# Substitutions in a minibinder against a bacterial nucleotidyl transferase domain

The target was a bacterial polymerase nucleotidyl transferase domain-containing protein.

Target sequence: MSSETRRDEVLAILQQFKDRRGERYGITRIGLFGSVARGDSGPDSDIDVVYETDAPNLFRASHMRQELEEWMGCHVDVIRLRARMNPRLKARIQNEARYVT

Starting binder sequence: SEELKNAQEVAALLQQLSQDPDNKELRKKILKTGDKLKKESSPDIRKIDEKVDKLRKKLGWNDDFYFVLLVEYIMKVINQ

Folding the sequences together gives this model.
């Protein structure tokens, strides 16, 4: 599977996740960043997910991460986009993130 | 058990942090209690620490990755 095909497949799954789970997890925006988003990943690369919410909750975020792993079939890391966060990470997200609609 | 008591303390702090995510004193206290859990740890908590360290080197440090993974461990301890 090519790296760009994997990116498109992951984005399609992420879109379905937002459509079916967005209200449950309080998602206002959700996207893909990191090596899969850049198209330079292998089939077993970790999936890096960024999301936004009006009602932050670390326990809900943990459940979301676990369900995303079930849907994706590989390890998923999630991060909430915040105004005040590590500036290197924020800049990387701003440069790389591909959001679903 | 001591592990259970520490896990319950961290769970309460994480609930507080969800509502005040930039609170430096809460973040520091959670990290300190997490270190205690590491000393008491099962293989699962040590895997979390290794994952966070790898992510720090790859993506830069962000406590939020650690806290999300720590919730997973805490819930396993509380629910056992």
């Amino acid at each position: 599977m090519s790296s760009e095909t994997r990116r498109d497949e992951v984005l399609a799954i992420l879109q379905q996740f937002k459509d079916r789970r967005g209200e449950r997890y309080g998602i206002t925006r959700i996207g893909l960043f990191g090596s899969v988003a850049r198209g330079d990943s292998g089939p077993d690369s970790d999936i890096d997910v960024v999301y936004e919410t009006d009602a932050p909750n670390l326990f809900r975020a943990s459940h979301m991460r676990q369900e995303l792993e079930e849907w994706m079939g590989c390890h998923v890391d999630v991060i909430r986009l915040r105004a005040r966060m590590n500036p290197r990470l924020k800049a990387r997200i701003q440069n790389e993130a591909r959001y679903v609609t | 058990s001591e592990e259970l008591k520490n896990a319950q303390e961290v769970a309460a702090l994480l609930q507080q942090l969800s509502q005040d995510p930039d609170n430096k004193e809460l973040r520091k206290k959670i990290l300190k209690t997490g270190d205690k859990l590491k000393k008491e740890s099962s293989p699962d908590i040590r895997k979390i620490d290794e994952k966070v360290d790898k992510l720090r080197k790859k993506l830069g440090w962000n406590d939020d990755f650690y806290f999300v993974l720590l919730v997973e461990y805490i819930m396993k301890v509380i629910n056992q």

All structures, and all judgments of whether binding rose, fell or held steady, were computed rather than measured.

1. Binder phenylalanine 65 was changed to methionine and methionine 75 to valine. The pair was predicted to be tolerated, and the starting design remained the current lead. Phe65, in the binder's fourth helix, had packed against target Asp77, Val78, Ile79 and Leu89, whereas methionine reached only Asp77. Val75 preserved the contact with target Phe59, which binder Ile74 now also touched, perhaps offsetting the loss.

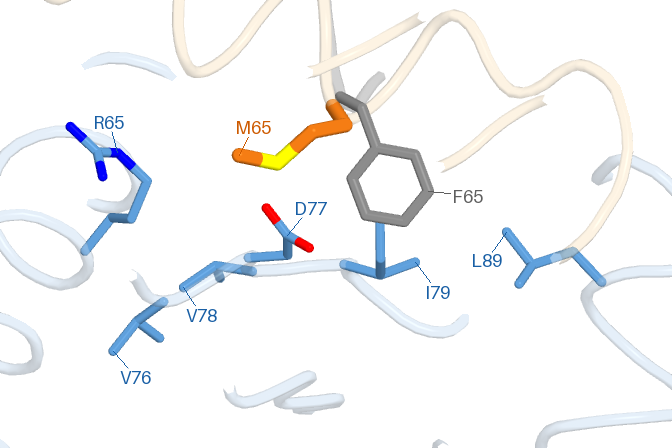
Phenylalanine 65 to methionine near target Asp77, Val78, Ile79 and Leu89, with the old side chain gray, the new one orange and target residues blue. Dashes in these pictures mark polar contacts in a single prediction; the discussion ignores those that don't recur across predictions.

2. Glutamate 72, in the same helix, was changed to lysine. Predicted affinity fell sharply, and the variant was discarded. The glutamate had formed a salt bridge with target Arg65 and packed against Gln66. With lysine, no reliable binding arrangement emerged, plausibly because an attraction to the arginine had become a repulsion.

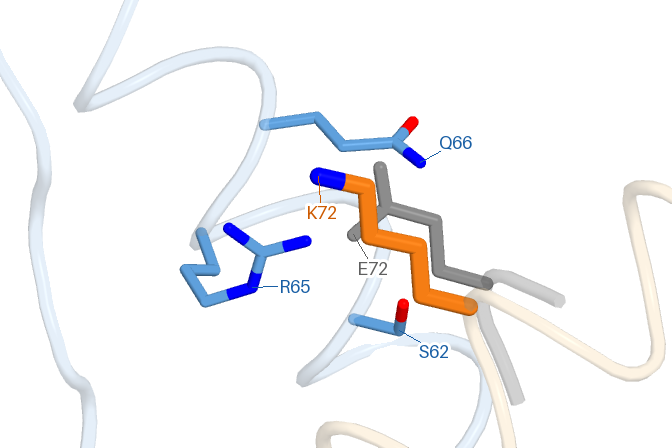
Glutamate 72 to lysine, with target Ser62, Arg65 and Gln66.

3. Asparagine 62, in the loop before the fourth helix, was changed to aspartate. The modelled interface improved, and this variant became the current lead. Aspartate kept the asparagine's packing against target Leu89 and added a salt bridge with target Arg82, while binder Pro21 gained contact with target Pro56. The two side chains are nearly identical in shape, so the benefit probably came from placing a negative charge beside the arginine.

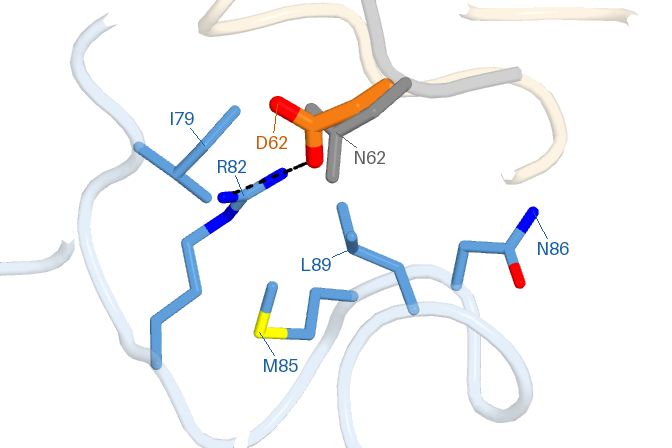
Asparagine 62 to aspartate, with target Ile79, Arg82, Asn86 and Leu89.

4. Glutamate 72 was changed to arginine. This substitution was predicted to be severely damaging and was rejected. The binder could no longer be placed with confidence. Like lysine, arginine removed the acidic partner of target Arg65 and supplied a positive charge instead.

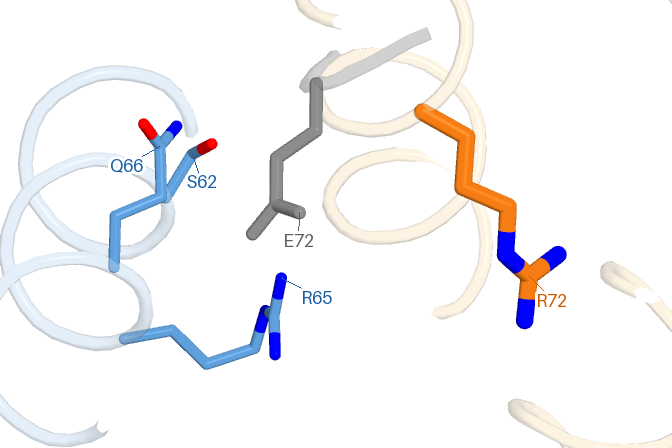
Glutamate 72 to arginine, overlaid on the earlier design's pose, with target Ser62, Arg65 and Gln66.

5. Leucine 55 was changed to isoleucine and phenylalanine 65 to alanine. Predicted affinity was essentially unchanged, so neither was kept. Alanine only grazed target Val78 and Ile79, where the ring had rested on Asp77 and Ile79. However, Ile55 in the third helix met Asp77 more fully than leucine had, and binder Leu59 reached Ile79. Neighboring side chains may therefore have covered for the missing ring.

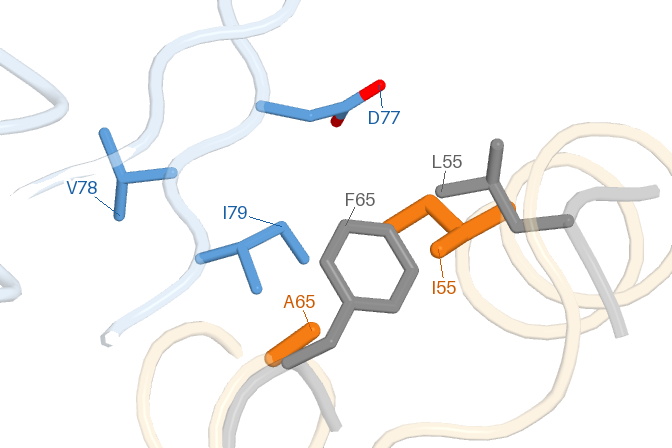
Leucine 55 to isoleucine and phenylalanine 65 to alanine, with target Asp77, Val78 and Ile79.

6. Aspartate 62 was changed to lysine and valine 71 to isoleucine. The modelled interface deteriorated badly, leaving no dependable pose, and both were dropped. Asp62 had paired with target Arg82, while Val71 had sat against target Leu58, Phe59 and Ser62. Charge reversal seemed the likelier cause, but crowding by the larger isoleucine could not be excluded because neither was tested alone.

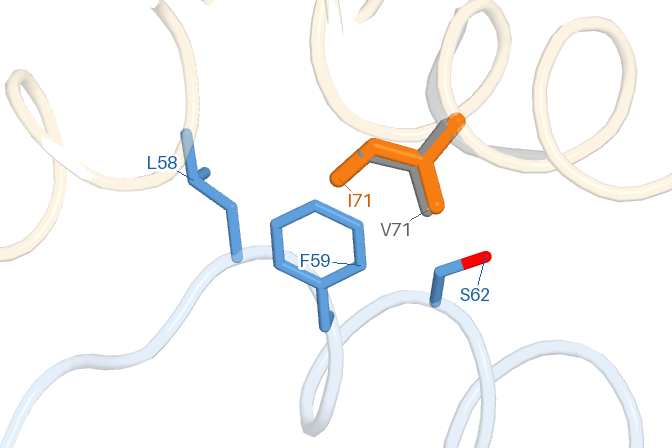
Valine 71 to isoleucine, with target Leu58, Phe59 and Ser62.

7. Aspartate 64, early in the fourth helix, was changed to glutamate. The substitution was computed to be favorable and joined Asp62 in the current lead. Both acids formed salt bridges with target Arg80 and Arg82, but glutamate, longer by one methylene group, also packed against target Leu58. Binder Asp63 gained a salt bridge with Arg82, although binder Pro21 and Val68 each lost a contact. The extra reach apparently allowed nonpolar packing without sacrificing charge pairing.

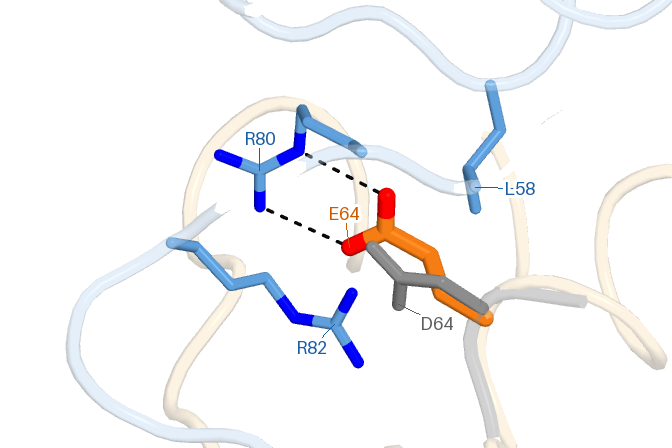
Aspartate 64 to glutamate, with target Leu58, Arg80 and Arg82.

8. Lysine 58, in the third helix, was changed to alanine. Predicted binding held steady, and the current lead retained lysine. Its salt bridges with target Asp48 and Asp77 gave way to a marginal contact with Arg92, while binder Asp22 paired with target Arg84. Either that new pair compensated or the lysine's bridges contributed little, as is common for charges exposed to water.

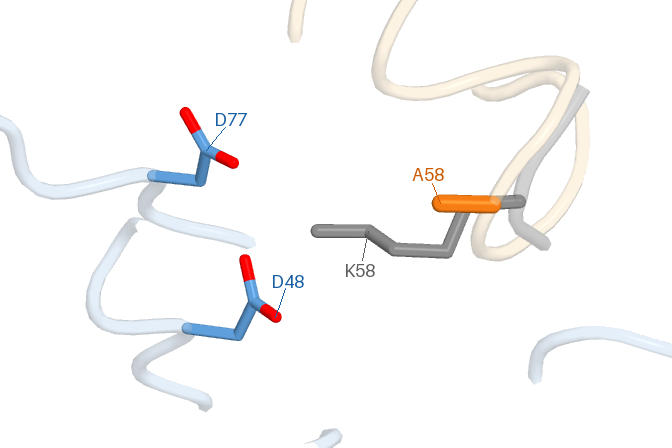
Lysine 58 to alanine, with target Asp48 and Asp77.

9. Phenylalanine 65 was changed to tyrosine. The result was computed to be neutral and was not carried forward. Tyrosine kept the packing on target Asp77 and Ile79, extended it to Arg65 and Val78, and formed a hydrogen bond with Asp77. These additions brought no evident benefit, consistent with the indifference to side chain size seen here in variants 1 and 5.

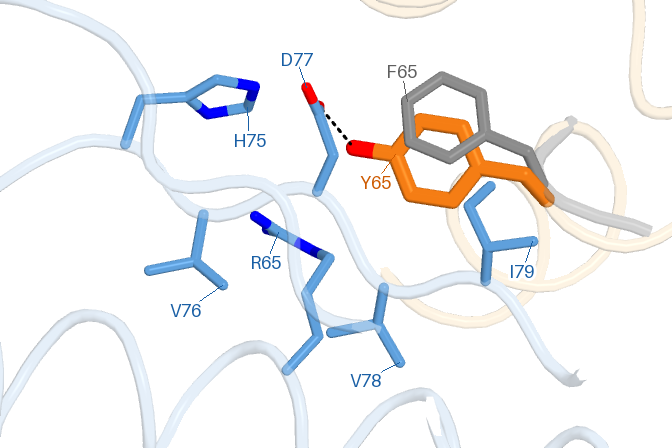
Phenylalanine 65 to tyrosine, with target Arg65, Asp77, Val78 and Ile79.

10. Glutamate 72 was changed to methionine. This was predicted to diminish binding greatly, and the variant was set aside. Glutamate had provided the salt bridge to target Arg65, packing on Gln66 and a backbone hydrogen bond to Ser62; methionine yielded no credible pose. Because methionine is uncharged, repulsion could not explain all the losses at this position. The carboxylate itself appeared to be needed.

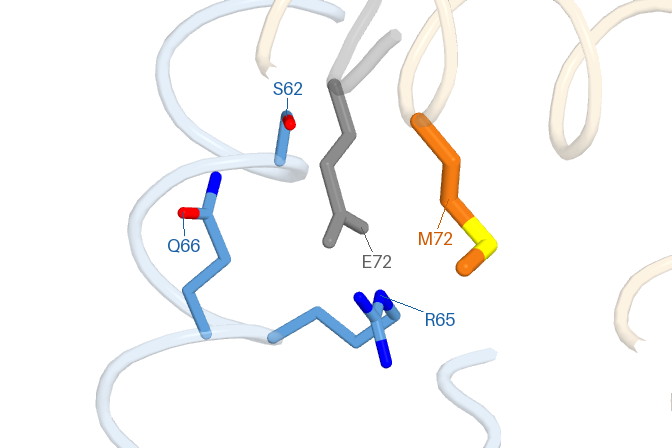
Glutamate 72 to methionine, superimposed on the earlier design's pose, with target Ser62, Arg65 and Gln66.

11. Serine 18, in the first helix, was changed to tyrosine. Predicted affinity fell, so serine stayed. Its hydroxyl had formed a hydrogen bond with the backbone of target Leu58. Tyrosine lay against target Pro56 and Asn57 instead, and binder Leu17 lost contact with Leu58. The ring probably held its hydroxyl too far out to replace that bond and eased the neighboring helix surface away.

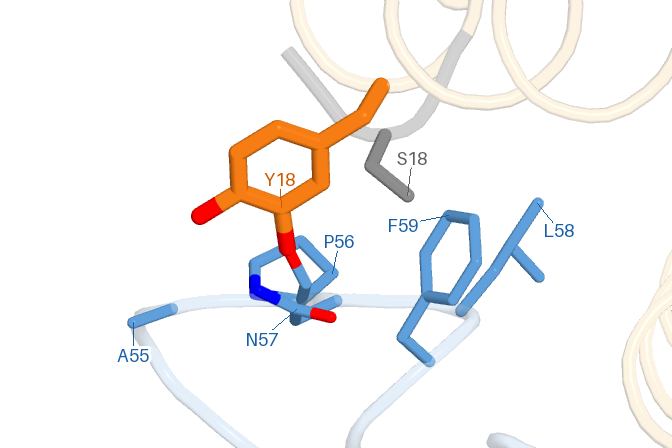
Serine 18 to tyrosine, with target Pro56, Asn57, Leu58 and Phe59.

12. Aspartate 63, in the loop before the fourth helix, was changed to glutamate. The substitution was predicted to be tolerated, without displacing the current lead. The salt bridge with target Arg82 disappeared, and glutamate found no lasting partner. Binder Asp62 and Glu64 already engaged that arginine, which may have made another acid dispensable.

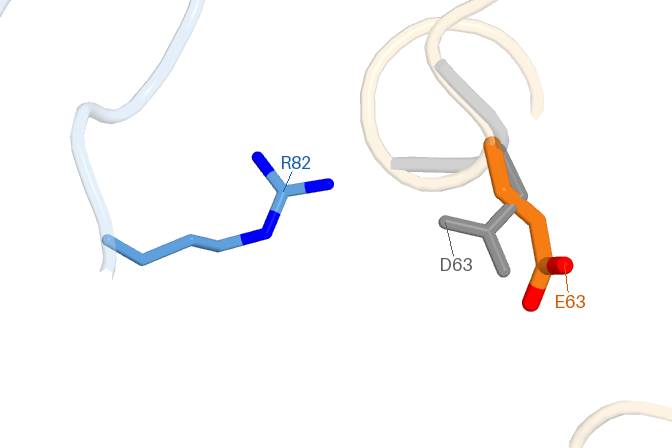
Aspartate 63 to glutamate, with target Arg82.

13. Leucine 59, in the third helix, was changed to phenylalanine. The modelled interface neither improved nor deteriorated overall, and leucine was retained. The ring preserved contacts with target Phe33, Leu89 and Arg92 and added Asp48. Binder Asp62 gained a hydrogen bond to the backbone of target Asn86, but binder Lys58 and Glu64 each lost a salt bridge. The larger group seemed to fit, with gains and losses roughly cancelling.

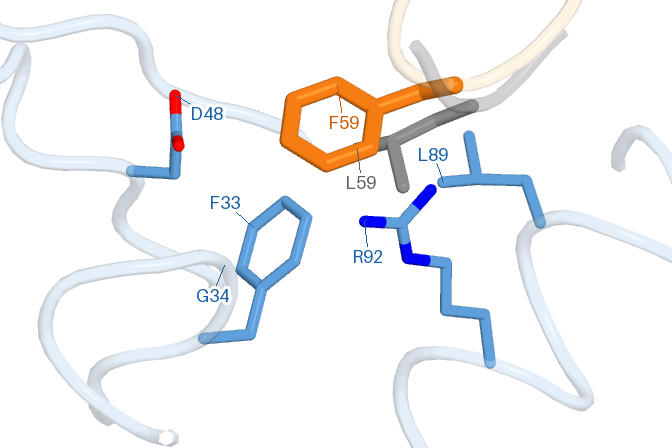
Leucine 59 to phenylalanine, with target Phe33, Asp48, Leu89 and Arg92.

14. Glutamate 64 was changed to arginine. The substitution was computed to be highly unfavorable and was rejected. Arginine packed against target Ile79 and Arg82, but the Leu58 contact vanished, and the salt bridges with Arg80 and Arg82 were replaced by close approaches between positive charges. Length alone evidently could not satisfy a site flanked by arginines.

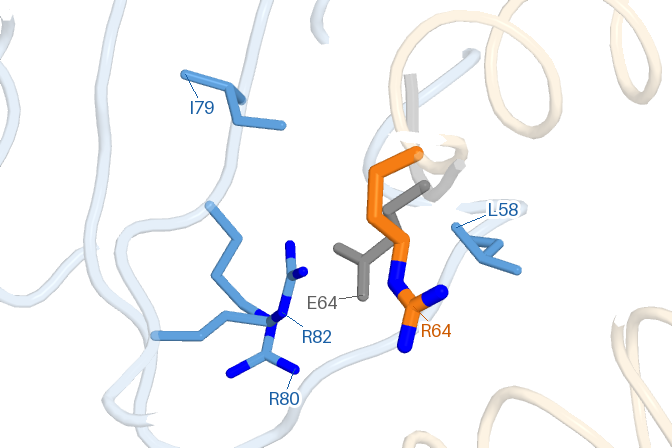
Glutamate 64 to arginine, with target Leu58, Ile79, Arg80 and Arg82.

15. Arginine 56, in the third helix, was changed to lysine. Predicted affinity rose, and Lys56 entered the current lead. Neither side chain touched the target consistently. Elsewhere, binder Pro21 regained target Pro56 and binder Asp62 reached target Ile79, while binder Arg27 approached the like-charged target Arg80. These indirect shifts did not clearly explain the gain.

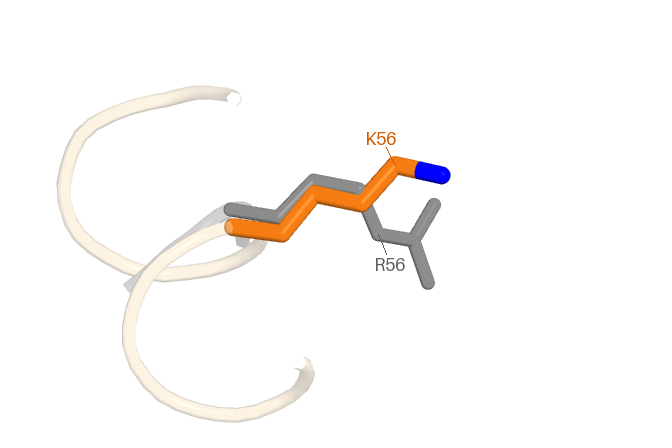
Arginine 56 to lysine, with no target residue near enough to be drawn.

16. Lysine 24 was changed to glutamine and glutamate 40 to serine. Together they were predicted to boost binding, and both were added to the current lead. Lys24, in the second helix, had lain near the positive charge of target Arg84, whereas neutral glutamine packed against that residue. Loop position 40 had no persistent target contact before or after. Relief of repulsion was a plausible explanation, although the two contributions were not separated.

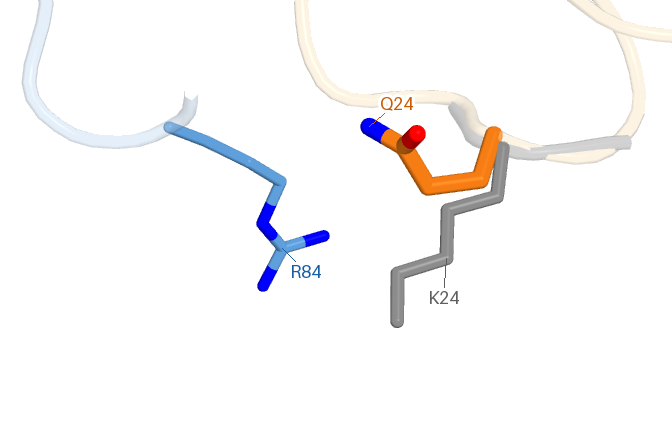
Lysine 24 to glutamine, with target Arg84.

17. Phenylalanine 65 was changed to alanine and glutamate 72 to tyrosine. Predicted affinity fell steeply, and the pair was discarded. No convincing pose remained once the ring on target Asp77 and Ile79 and the salt bridge to target Arg65 were removed. Alanine had been tolerated in variant 5, albeit alongside Ile55, whereas every single replacement of Glu72 had been severely damaging. Suspicion thus fell mainly on the tyrosine.

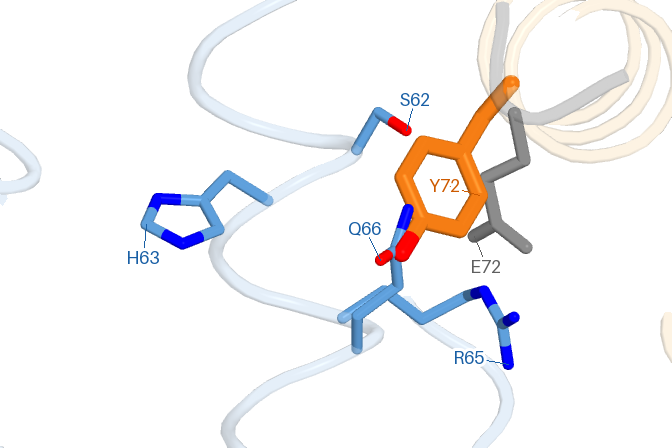
Glutamate 72 to tyrosine, laid over the earlier design's pose, with target Ser62, Arg65 and Gln66.

18. Aspartate 22, in the loop after the first helix, was changed to tyrosine. The modelled interface deteriorated, and aspartate was kept. It had only brushed target Arg84, and tyrosine made similarly slight contact with Pro56 and Arg80, while binder Glu64 lost its packing on target Leu58. That loss, or the removal of negative charge near several arginines, may have been responsible.

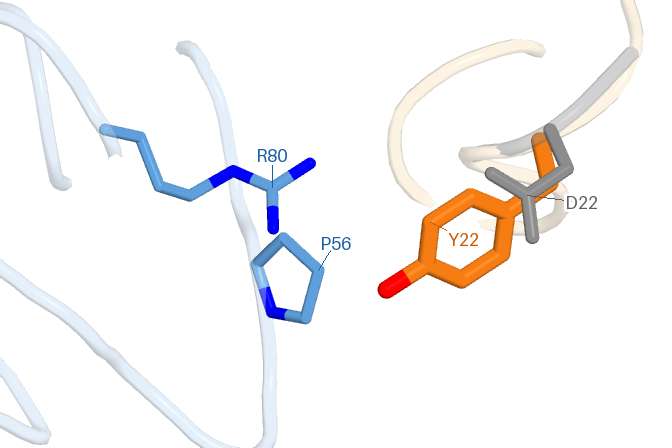
Aspartate 22 to tyrosine, with target Pro56 and Arg80.

19. Glutamate 64 was changed to aspartate. The substitution was predicted to diminish binding, so the current lead stood. The shorter acid still paired with target Arg80 and touched Arg82, but lost both the Arg82 salt bridge and the packing on Leu58. This mirrored variant 7 and supported the inference that reach mattered here as well as charge.

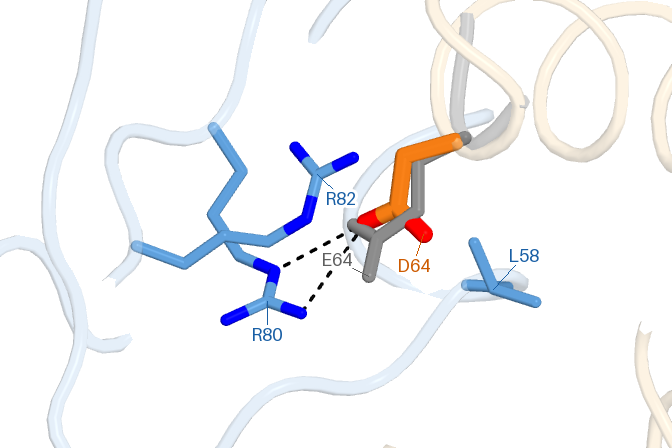
Glutamate 64 to aspartate, with target Leu58, Arg80 and Arg82.

The best design overall was variant 16, which differed from the start by Gln24, Ser40, Lys56, Asp62 and Glu64. Its predicted binding was far better than that of the starting design, and its interface was modelled with confidence.

Final binder sequence: SEELKNAQEVAALLQQLSQDPDNQELRKKILKTGDKLKKSSSPDIRKIDEKVDKLKKKLGWDDEFYFVLLVEYIMKVINQ

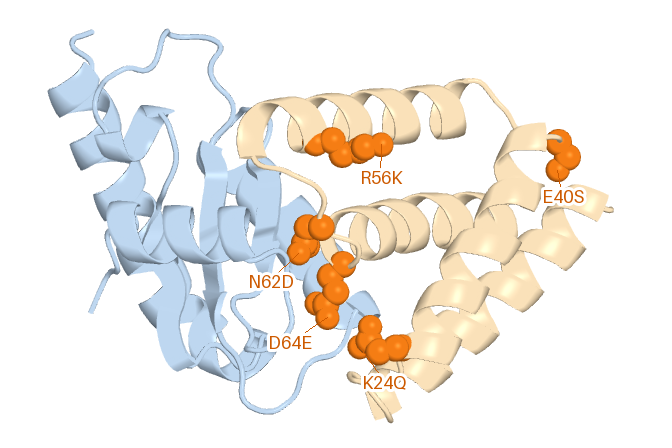
The final complex, with the target pale blue, the binder pale orange and side chains that differ from the start shown as orange spheres.

Against this target, the predictions favored acidic side chains placed to meet its arginines: Glu72 opposite Arg65, Asp62 beside Arg82, and Glu64, long enough to engage Arg80, Arg82 and Leu58 together. They also favored a small hydrogen-bonding serine at binder position 18 and, less certainly, a neutral residue at position 24 beside target Arg84. Binder Leu14, Leu17, Phe67, Val71 and Met75 covered the hydrophobic patch of target Leu58 and Phe59, although none was varied alone. Binder positions 58, 59, 63 and 65 accepted change with little net effect. The models argued against losing the acid at 72, shortening it at 64, introducing tyrosine at 18 or 22, and placing positive charge at 64, 72 or, probably, 62.